# Mutating a nanobody against an ATP synthase alpha subunit C-terminal domain-containing protein

The target is an ATP synthase alpha subunit C-terminal domain-containing protein from Alphaproteobacteria, possibly a single domain of it.

Target sequence: MKLELAQYREMAAFAQFGSDLDASTQKLLNRGSKLTELLKQKQFSPMTVAEQVISVFCGVRGYLDDIELKDIAQFESKIIEKCKSEKPEIIESISASGKLEEDTEKLLVEIINEFKKNLN

Starting nanobody, numbered sequentially along the chain: QVQLQESGGGLVQPGGSLRLSCAASGDIVLTLYTGWYRQAPGHQRELVAVKMDGGGTAYTESVKGRFTISRDNARKMVYLQMNSLKPEDTAVYYCNADHLMIRDNRLLQAEYWGQGTQVTVSS

Predicted structure:
């Protein structure tokens, strides 16, 4: 319930006043709207904190931009499963440190890119 | 606790350039976005530019084409390149960021502000 991106509301209010927005601004607002909806859905999901970080990472970095809302849960579940099976150090590092270290982020990006490449 | 620190302000002639920097320190899991605001004497603080961590930018109309927000991931820095500066750009510029942190085994979102850096464009 309190996982909404409060400052995305500030950007949405900005968009209401500036209705003539360029494509880059509209893309940013659309991504933020999708991320806000994703976080609402997650508040009823039994995810660990590390899994929630991976989920938000996918949304913030644009990896969900081309994924339909109905398919996001499966996409994230498969990314998390792939992390657990191939690179369990990703989840272990986030859980132990409370951070997403640069080396861990690189591994997560590799997992996501490999997964997305195999979708086609 | 997260701390934001601006630098790079100063006095410049009209038509000149400055590059503002924002450094973040503390226990940050993920940066959601970073923005620059400014406040001139007698005015409300206004949004200047914003950048989402995975790309995407927006600018207030008065600075489009003149200002560029960018990120250096290796240095964990966000910059505001200000070109073709005008006297009306004179203000205190504030870095603002929205971060995710892990506290007490929970994912928390919080907003942070820097203390500001003065930009003065002489007439």
């Amino acid at each position: 319930m309190k996982l909404e991106l409060a400052q995305y509301r500030e950007m949405a209010a900005f968009a209401q006043f500036g209705s003539d927005l360029d494509a880059s601004t509209q893309k940013l607002l659309n991504r933020g709207s999708k991320l806000t909806e994703l976080l609402k859905q997650k508040q009823f999901s039994p995810m660990t904190v590390a899994e929630q970080v991976i989920s938000v990472f996918c949304g913030v970095r644009g990896y969900l931009d081309d994924i339909e809302l109905k398919d996001i849960a499966q996409f994230e579940s498969k990314i998390i499963e792939k992390c657990k099976s191939e690179k369990p150090e990703i989840i272990e590092s986030i859980s132990a440190s409370g951070k997403l270290e640069e080396d861990t982020e690189k591994l997560l990006v590799e997992i996501i890119n490999e997964f997305k490449k195999n979708l086609n | 606790q997260v701390q934001l620190q601006e630098s790079g302000g100063g006095l410049v002639q009209p038509g000149g350039s400055l590059r503002l920097s924002c450094a973040a320190s503390g226990d940050i899991v993920l940066t959601l976005y970073t923005g620059w605001y400014r406040q001139a004497p007698g005015h409300q603080r206004e949004l200047v530019a914003v950048k989402m961590d995975g790309g995407g930018t927006a600018y207030t109309e008065s600075v489009k084409g003149r200002f560029t927000i960018s990120r250096d991931n290796a240095r964990k820095m966000v910059y505001l390149q200000m070109n073709s500066l005008k006297p009306e750009d004179t203000a205190v510029y504030y870095c603002n960021a929205d971060h995710l942190m892990i506290r007490d085994n929970r994912l928390l979102q919080a907003e942070y502000w820097g203390q500001g850096t003065q930009v003065t464009v002489s007439s």

All structures and binding outcomes here are computed, and none has been measured.

## 1. L100F

What is the predicted effect of L100F, in the binder's CDR3, on affinity?

Result: Predicted affinity increases. Like leucine, phenylalanine rests against target V56, and binder L107 now also meets target V53 and V56. The larger ring probably fills this hydrophobic patch more completely. This variant becomes the best design so far.

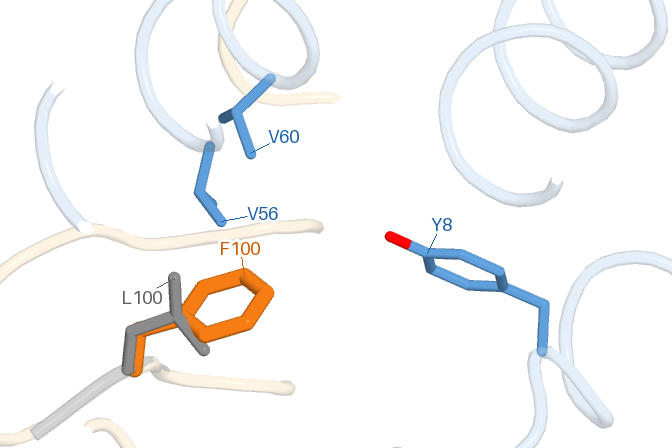
L100F beside target Y8, V56 and V60, with the old side chain gray, the new one orange and target residues blue. The close-ups each come from a single predicted structure, whose polar contacts are dashed; a bond that most other predictions lack is treated as absent in the text.

## 2. F100D and I102V

Is adding F100D and I102V, both in CDR3, a gain or a loss for binding?

Result: A large predicted loss. Binder F100 lay against target V56, and binder I102 against target V49 and G98, but this variant cannot be placed reliably on the target. Burying aspartate's charge among hydrophobic residues is a likely cost, though shortening I102 may also contribute. Neither mutation is kept.

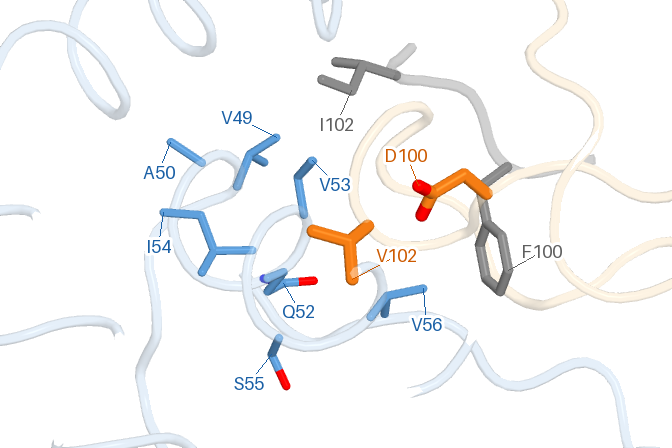
F100D and I102V laid onto the earlier design's pose, near target V49, Q52, V53 and V56.

## 3. Y33S and G56P

Do Y33S in CDR1 and G56P in CDR2 raise, lower or preserve binding?

Result: They are predicted to preserve it. Neither original residue has a consistent target contact in the best design so far. Serine hydrogen-bonds to target Q7, and proline meets target K27 and L28. However, binder G55 loses its backbone hydrogen bond to target R31, and binder D53 fits less closely against target R61. The gains and losses may cancel, and the pair is set aside.

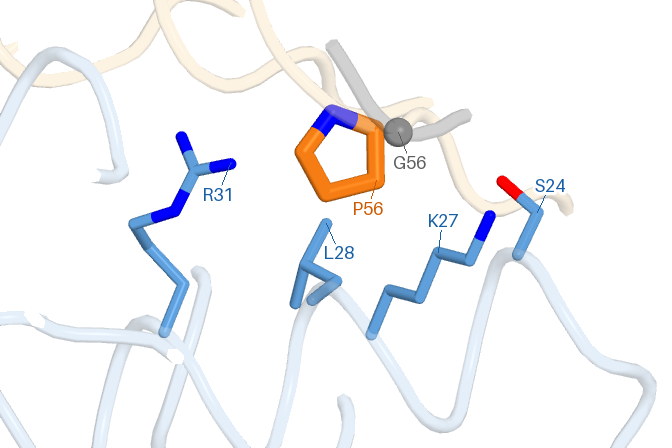
G56P beside target S24, K27, L28 and R31.

## 4. Y59T and F100A

With Y59T in CDR2 and F100A in CDR3, is binding stronger or weaker?

Result: Weaker, by prediction. Binder position 59 makes no lasting contact with either side chain. Alanine at 100 gives up the ring's contact with target V56, and binder L107 loses that valine too. An underfilled hydrophobic patch is the likelier explanation, although the mutations come together. Both are dropped.

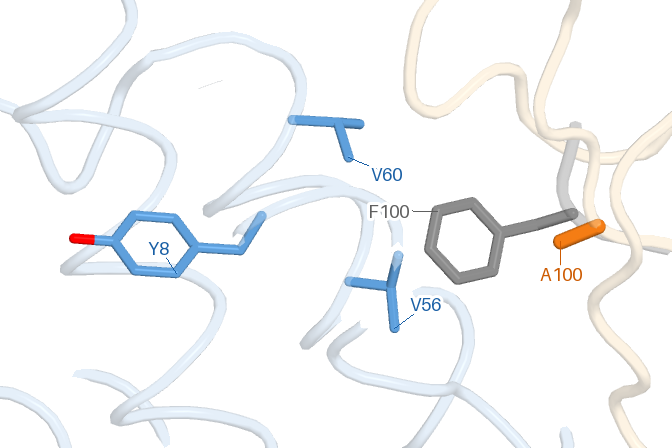
F100A beside target Y8, V56 and V60.

## 5. F100I and R106Y

Should we expect the CDR3 mutations F100I and R106Y to leave binding intact, or change it?

Result: Expect a change for the worse. Isoleucine only grazes target V56, while binder position 106 stays at the fringe of target V49. Binder L107 loses target V53, and the salt bridge from binder K64 to target D22 disappears. Position 100 may need reach and shape as well as hydrophobicity, though R106Y could share the blame. The best design so far stands.

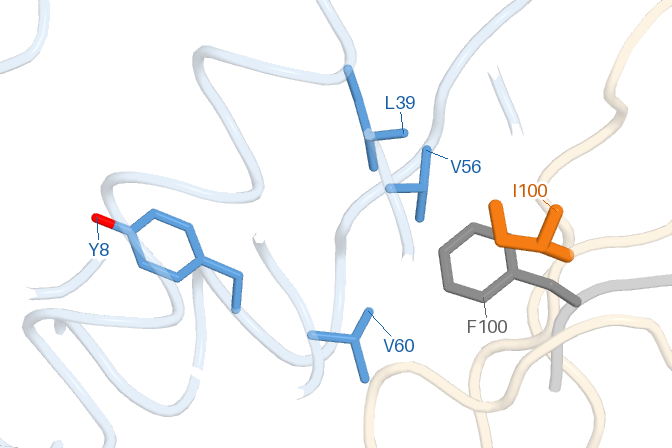
F100I beside target Y8, L39, V56 and V60.

## 6. F100D and L108I

Suppose F100D and L108I were present in CDR3. Would the nanobody become a poorer binder?

Result: Yes, a far poorer one in the prediction. No dependable binding pose emerges. Binder L108 had no regular target contact to lose, whereas F100 covered target V56. Aspartate at 100 has now accompanied a collapse with different partner mutations, which suggests that this patch rejects the charge. The variant is discarded.

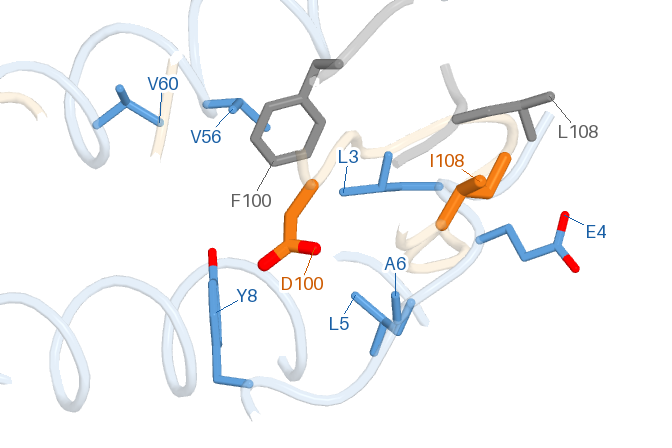
F100D and L108I laid onto the earlier design's pose, near target L3, L5, Y8, V56 and V60.

## 7. L30I and R106P

How do L30I in CDR1 and R106P in CDR3 affect affinity?

Result: Predicted affinity falls sharply. Binder L30 nestled against the target's V56, F57 and L100, while binder R106 only brushed target V49. The variant's placement is too uncertain to show new contacts. Isoleucine's branching near the backbone could spoil the fit, or proline could distort CDR3. Neither is carried forward.

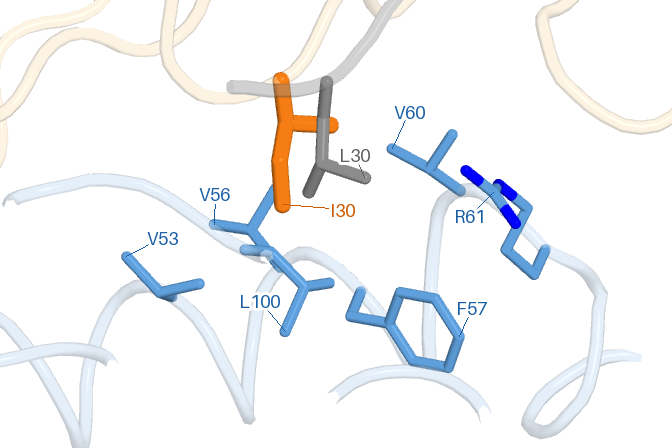
L30I beside the target's V53, V56, F57, V60, R61 and L100.

## 8. Y59L

Is Y59L, in CDR2, a gain or a loss for binding?

Result: Seemingly neither, as the prediction is a wash. Neither tyrosine nor leucine engages the target consistently here, so the swap probably has little to disturb. The binder keeps Y59.

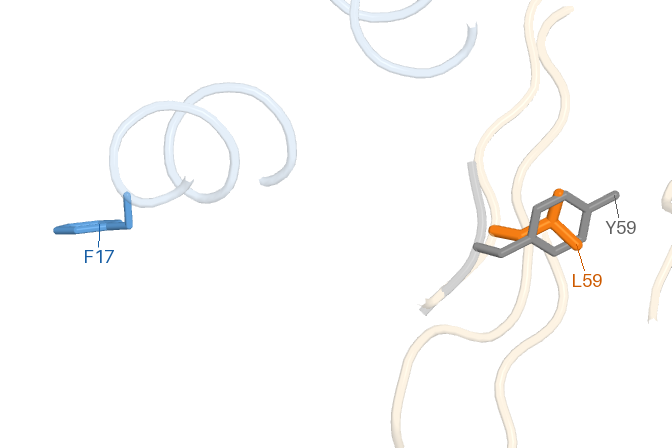
Y59L with target F17.

## 9. T57V and L107W

Do T57V in CDR2 and L107W in CDR3 raise, lower or preserve binding?

Result: They lower predicted binding. Valine retains the backbone hydrogen bond to target S24. Binder L107 lay against target Q52, V53 and V56. Tryptophan stays against Q52, hydrogen-bonds to it and reaches target L39, but leaves both valines. Losing that hydrophobic cover may outweigh the new bond, although T57V cannot be excluded as a cause. Both are dropped.

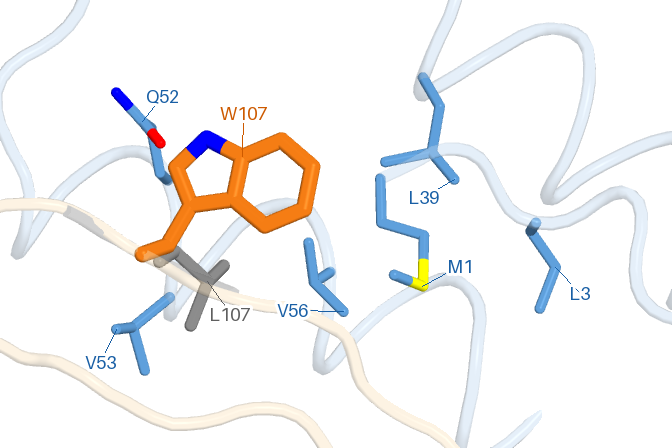
L107W beside target L39, Q52, V53 and V56.

## 10. G56L and D98E

With G56L in CDR2 and D98E in CDR3, is binding stronger or weaker?

Result: Stronger, by prediction. Neither original residue had a stable contact. Leucine now lies against target K27, L28 and R31, and glutamate just reaches target E4, A6 and Q7. The gain comes despite binder G55 losing its hydrogen bond to target R31 and binder L107 leaving target V56.

Lysine and arginine have long nonpolar stems that suit leucine, which also reaches R31 where the earlier proline did not. That is a plausible source of the gain, but neither mutation is tested alone. Both join the best design so far.

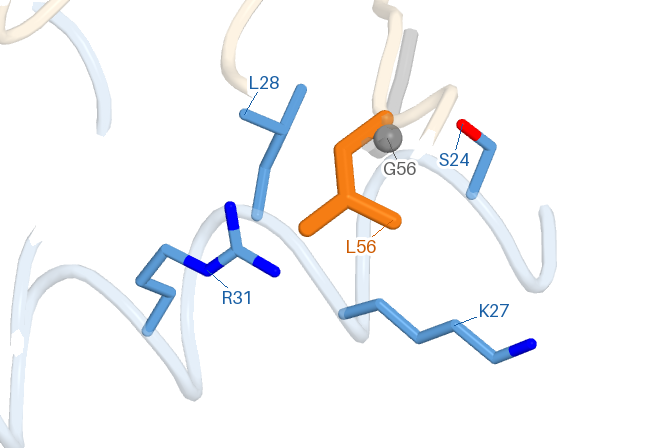
G56L beside target S24, K27, L28 and R31.

## 11. Y33S and Q109L

Should we expect Y33S in CDR1 and Q109L in CDR3 to leave binding intact, or change it?

Result: Expect a change for the better. In the best design so far, binder Y33 both leans on and hydrogen-bonds to target Q7, and serine keeps a hydrogen bond with less bulk. Binder position 109 trades a hydrogen bond to target E4's backbone for hydrophobic contact with target L3. Binder E98 also settles against target L5, and binder L47 against target E10.

Closer nonpolar contact with the target's N-terminal loop may explain the gain, though the credit cannot be divided. Both mutations are carried forward.

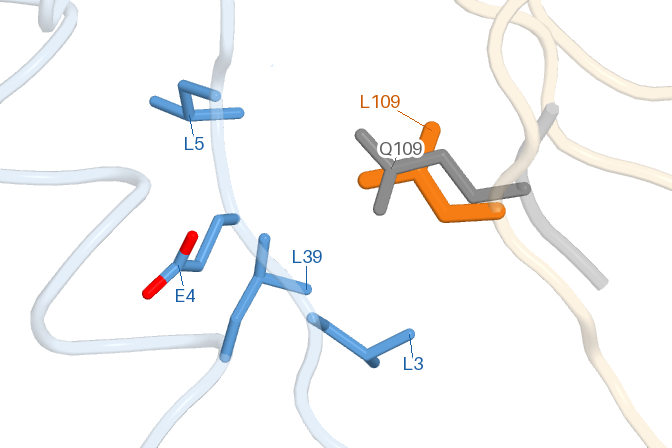
Q109L beside target L3, E4, L5 and L39.

## 12. D53A

Suppose D53A were present in CDR2. Would the nanobody become a poorer binder?

Result: No, it is predicted to be about as good as before. Alanine loses the salt bridge to target R61 but keeps the backbone hydrogen bond to target R31. The salt bridge apparently adds little, perhaps because water competes for both charges. D53 stays.

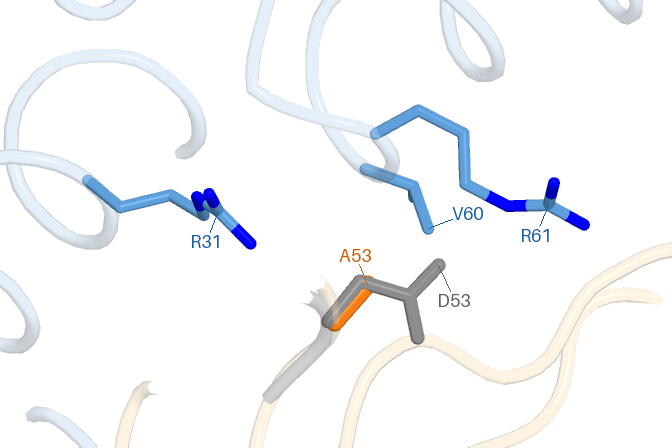
D53A beside target R31, V60 and R61.

## 13. T57Q

What does T57Q, in CDR2, do to affinity?

Result: It has no discernible effect on predicted affinity. Threonine forms both backbone and side-chain hydrogen bonds with target S24, and glutamine keeps only the backbone bond. Binder V50 also loses target M11. The side-chain bond seems dispensable with this polar replacement, but T57 is retained.

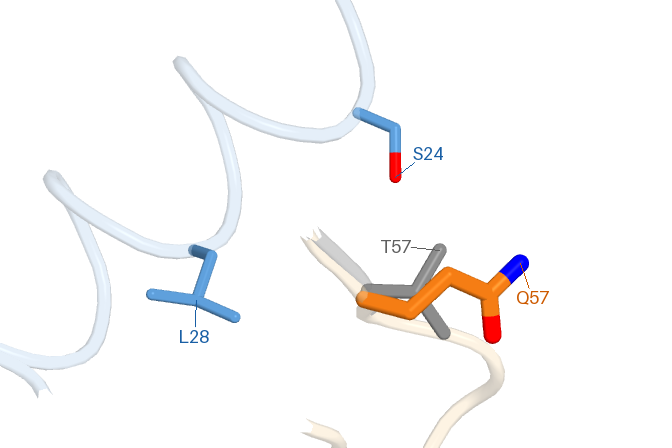
T57Q beside target S24 and L28.

## 14. T34E and A110E

Is adding T34E in CDR1 and A110E in CDR3 a gain or a loss for binding?

Result: Seemingly neither, in the prediction. Binder position 34 skims target Q7 before and after, and position 110 forms no persistent contact. Binder V50 again loses target M11. Unlike aspartate at 100, these charges probably stay clear of the hydrophobic patch. They are not adopted.

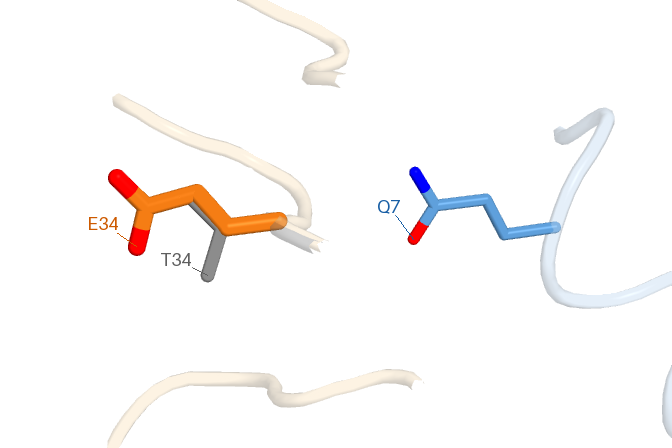
T34E with target Q7.

## 15. L30I and N96K

Do L30I in CDR1 and N96K in CDR3 raise, lower or preserve binding?

Result: They are predicted to lower it. Isoleucine keeps leucine's contacts with the target's V56, F57 and L100 and adds V60. Lysine loses asparagine's hydrogen bond to target Q7 and only brushes A6 and Q7. Elsewhere, binder L32, V50 and E98 lose target L35, L28 and L5, respectively. The cost could lie in the missing bond or in this wider loosening. Neither mutation is kept.

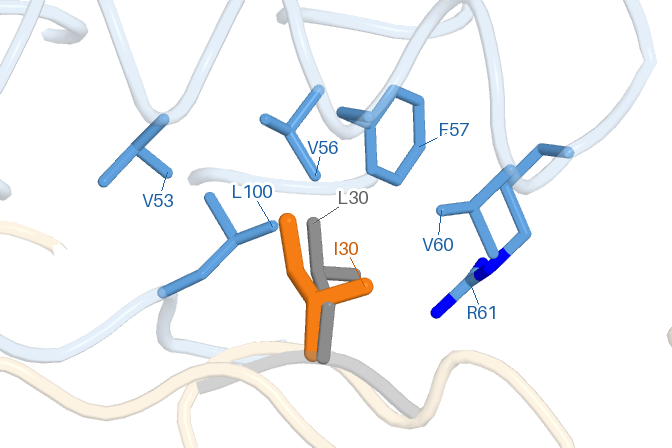
L30I beside the target's V53, V56, F57, V60, R61 and L100.

## 16. L32I and N96K

With L32I in CDR1 and N96K in CDR3, is binding stronger or weaker?

Result: Neither, as predicted binding is about equal. Isoleucine keeps target L5 but loses target L35. Lysine again gives up the hydrogen bond, but now lies against target Q7, which also gains a backbone hydrogen bond from binder G35. Tolerance of N96K here casts suspicion on L30I in the previous variant, although the new contacts could be compensating. The best design so far is unchanged.

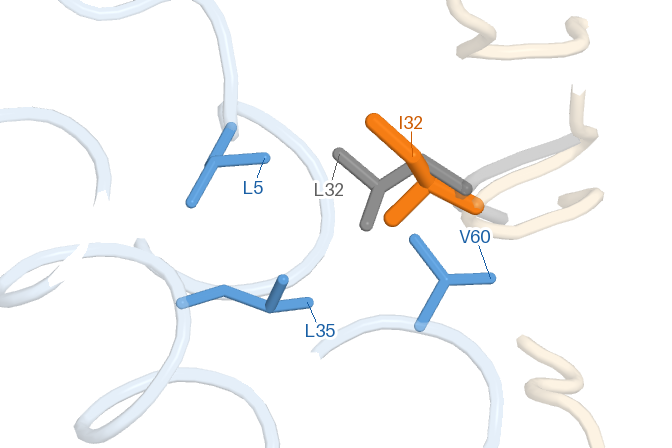
L32I beside target L5, L35 and V60.

## 17. T57I and L109V

Should we expect T57I in CDR2 and L109V in CDR3 to leave binding intact, or change it?

Result: Expect a large change for the worse. Isoleucine loses both backbone and side-chain hydrogen bonds to target S24, while valine still meets target L3. Binder L32, Y37 and V50 lose close contact with target L35, Q7 and L28, respectively. Since T57Q tolerated losing the side-chain bond, the backbone bond may matter more, though the shorter valine at 109 could also contribute. Both are dropped.

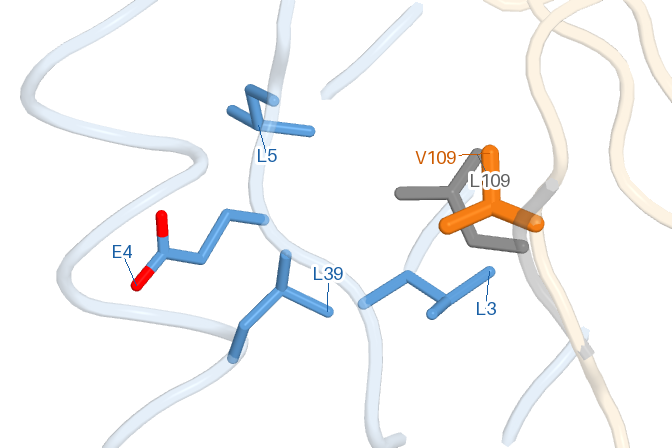
L109V beside target L3, E4, L5 and L39.

## The final design

The best design overall is variant 11, carrying Y33S, G56L, D98E, L100F and Q109L. It is predicted to bind far better than the starting nanobody, with a confidently modelled interface.

Final sequence: QVQLQESGGGLVQPGGSLRLSCAASGDIVLTLSTGWYRQAPGHQRELVAVKMDGGLTAYTESVKGRFTISRDNARKMVYLQMNSLKPEDTAVYYCNAEHFMIRDNRLLLAEYWGQGTQVTVSS

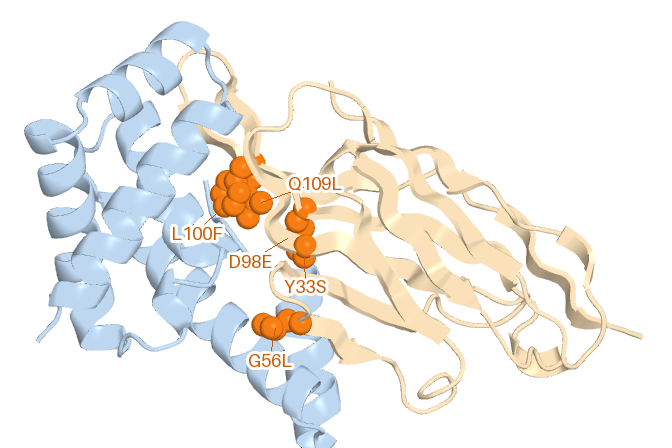
The final complex, with the target pale blue, the binder pale orange and the side chains that differ from the start as orange spheres.

## What this target wants from a binder

The predictions favor well-fitted hydrophobic side chains over the target's helical patch around V53, V56, F57 and V60. The clearest preference is phenylalanine at binder position 100, which meets target L39, V56 and V60 in the final design. Binder V29, L30, I102 and L107 supply the surrounding nonpolar contacts.

They also favor binder L56 against target K27, L28 and R31, and binder L109 against target L3. These arrived alongside E98 and S33, respectively, so the evidence supports them as pairs. Binder E98 ends up against target L5 and A6, hydrogen-bonding to the latter's backbone. Other modelled hydrogen bonds link binder S33 and N96 to target Q7, binder Y37 to target E10, and binder T57 to target S24. Polar threonine or glutamine suits position 57, while the D53 salt bridge appears optional.

Above all, the predictions argue against aspartate at binder position 100. Alanine or isoleucine there, isoleucine at 30, valine or isoleucine at 57, tyrosine or proline at 106, tryptophan at 107 and valine at 109 also warrant caution. Each appears only in variants with weaker predicted binding, though always alongside another mutation.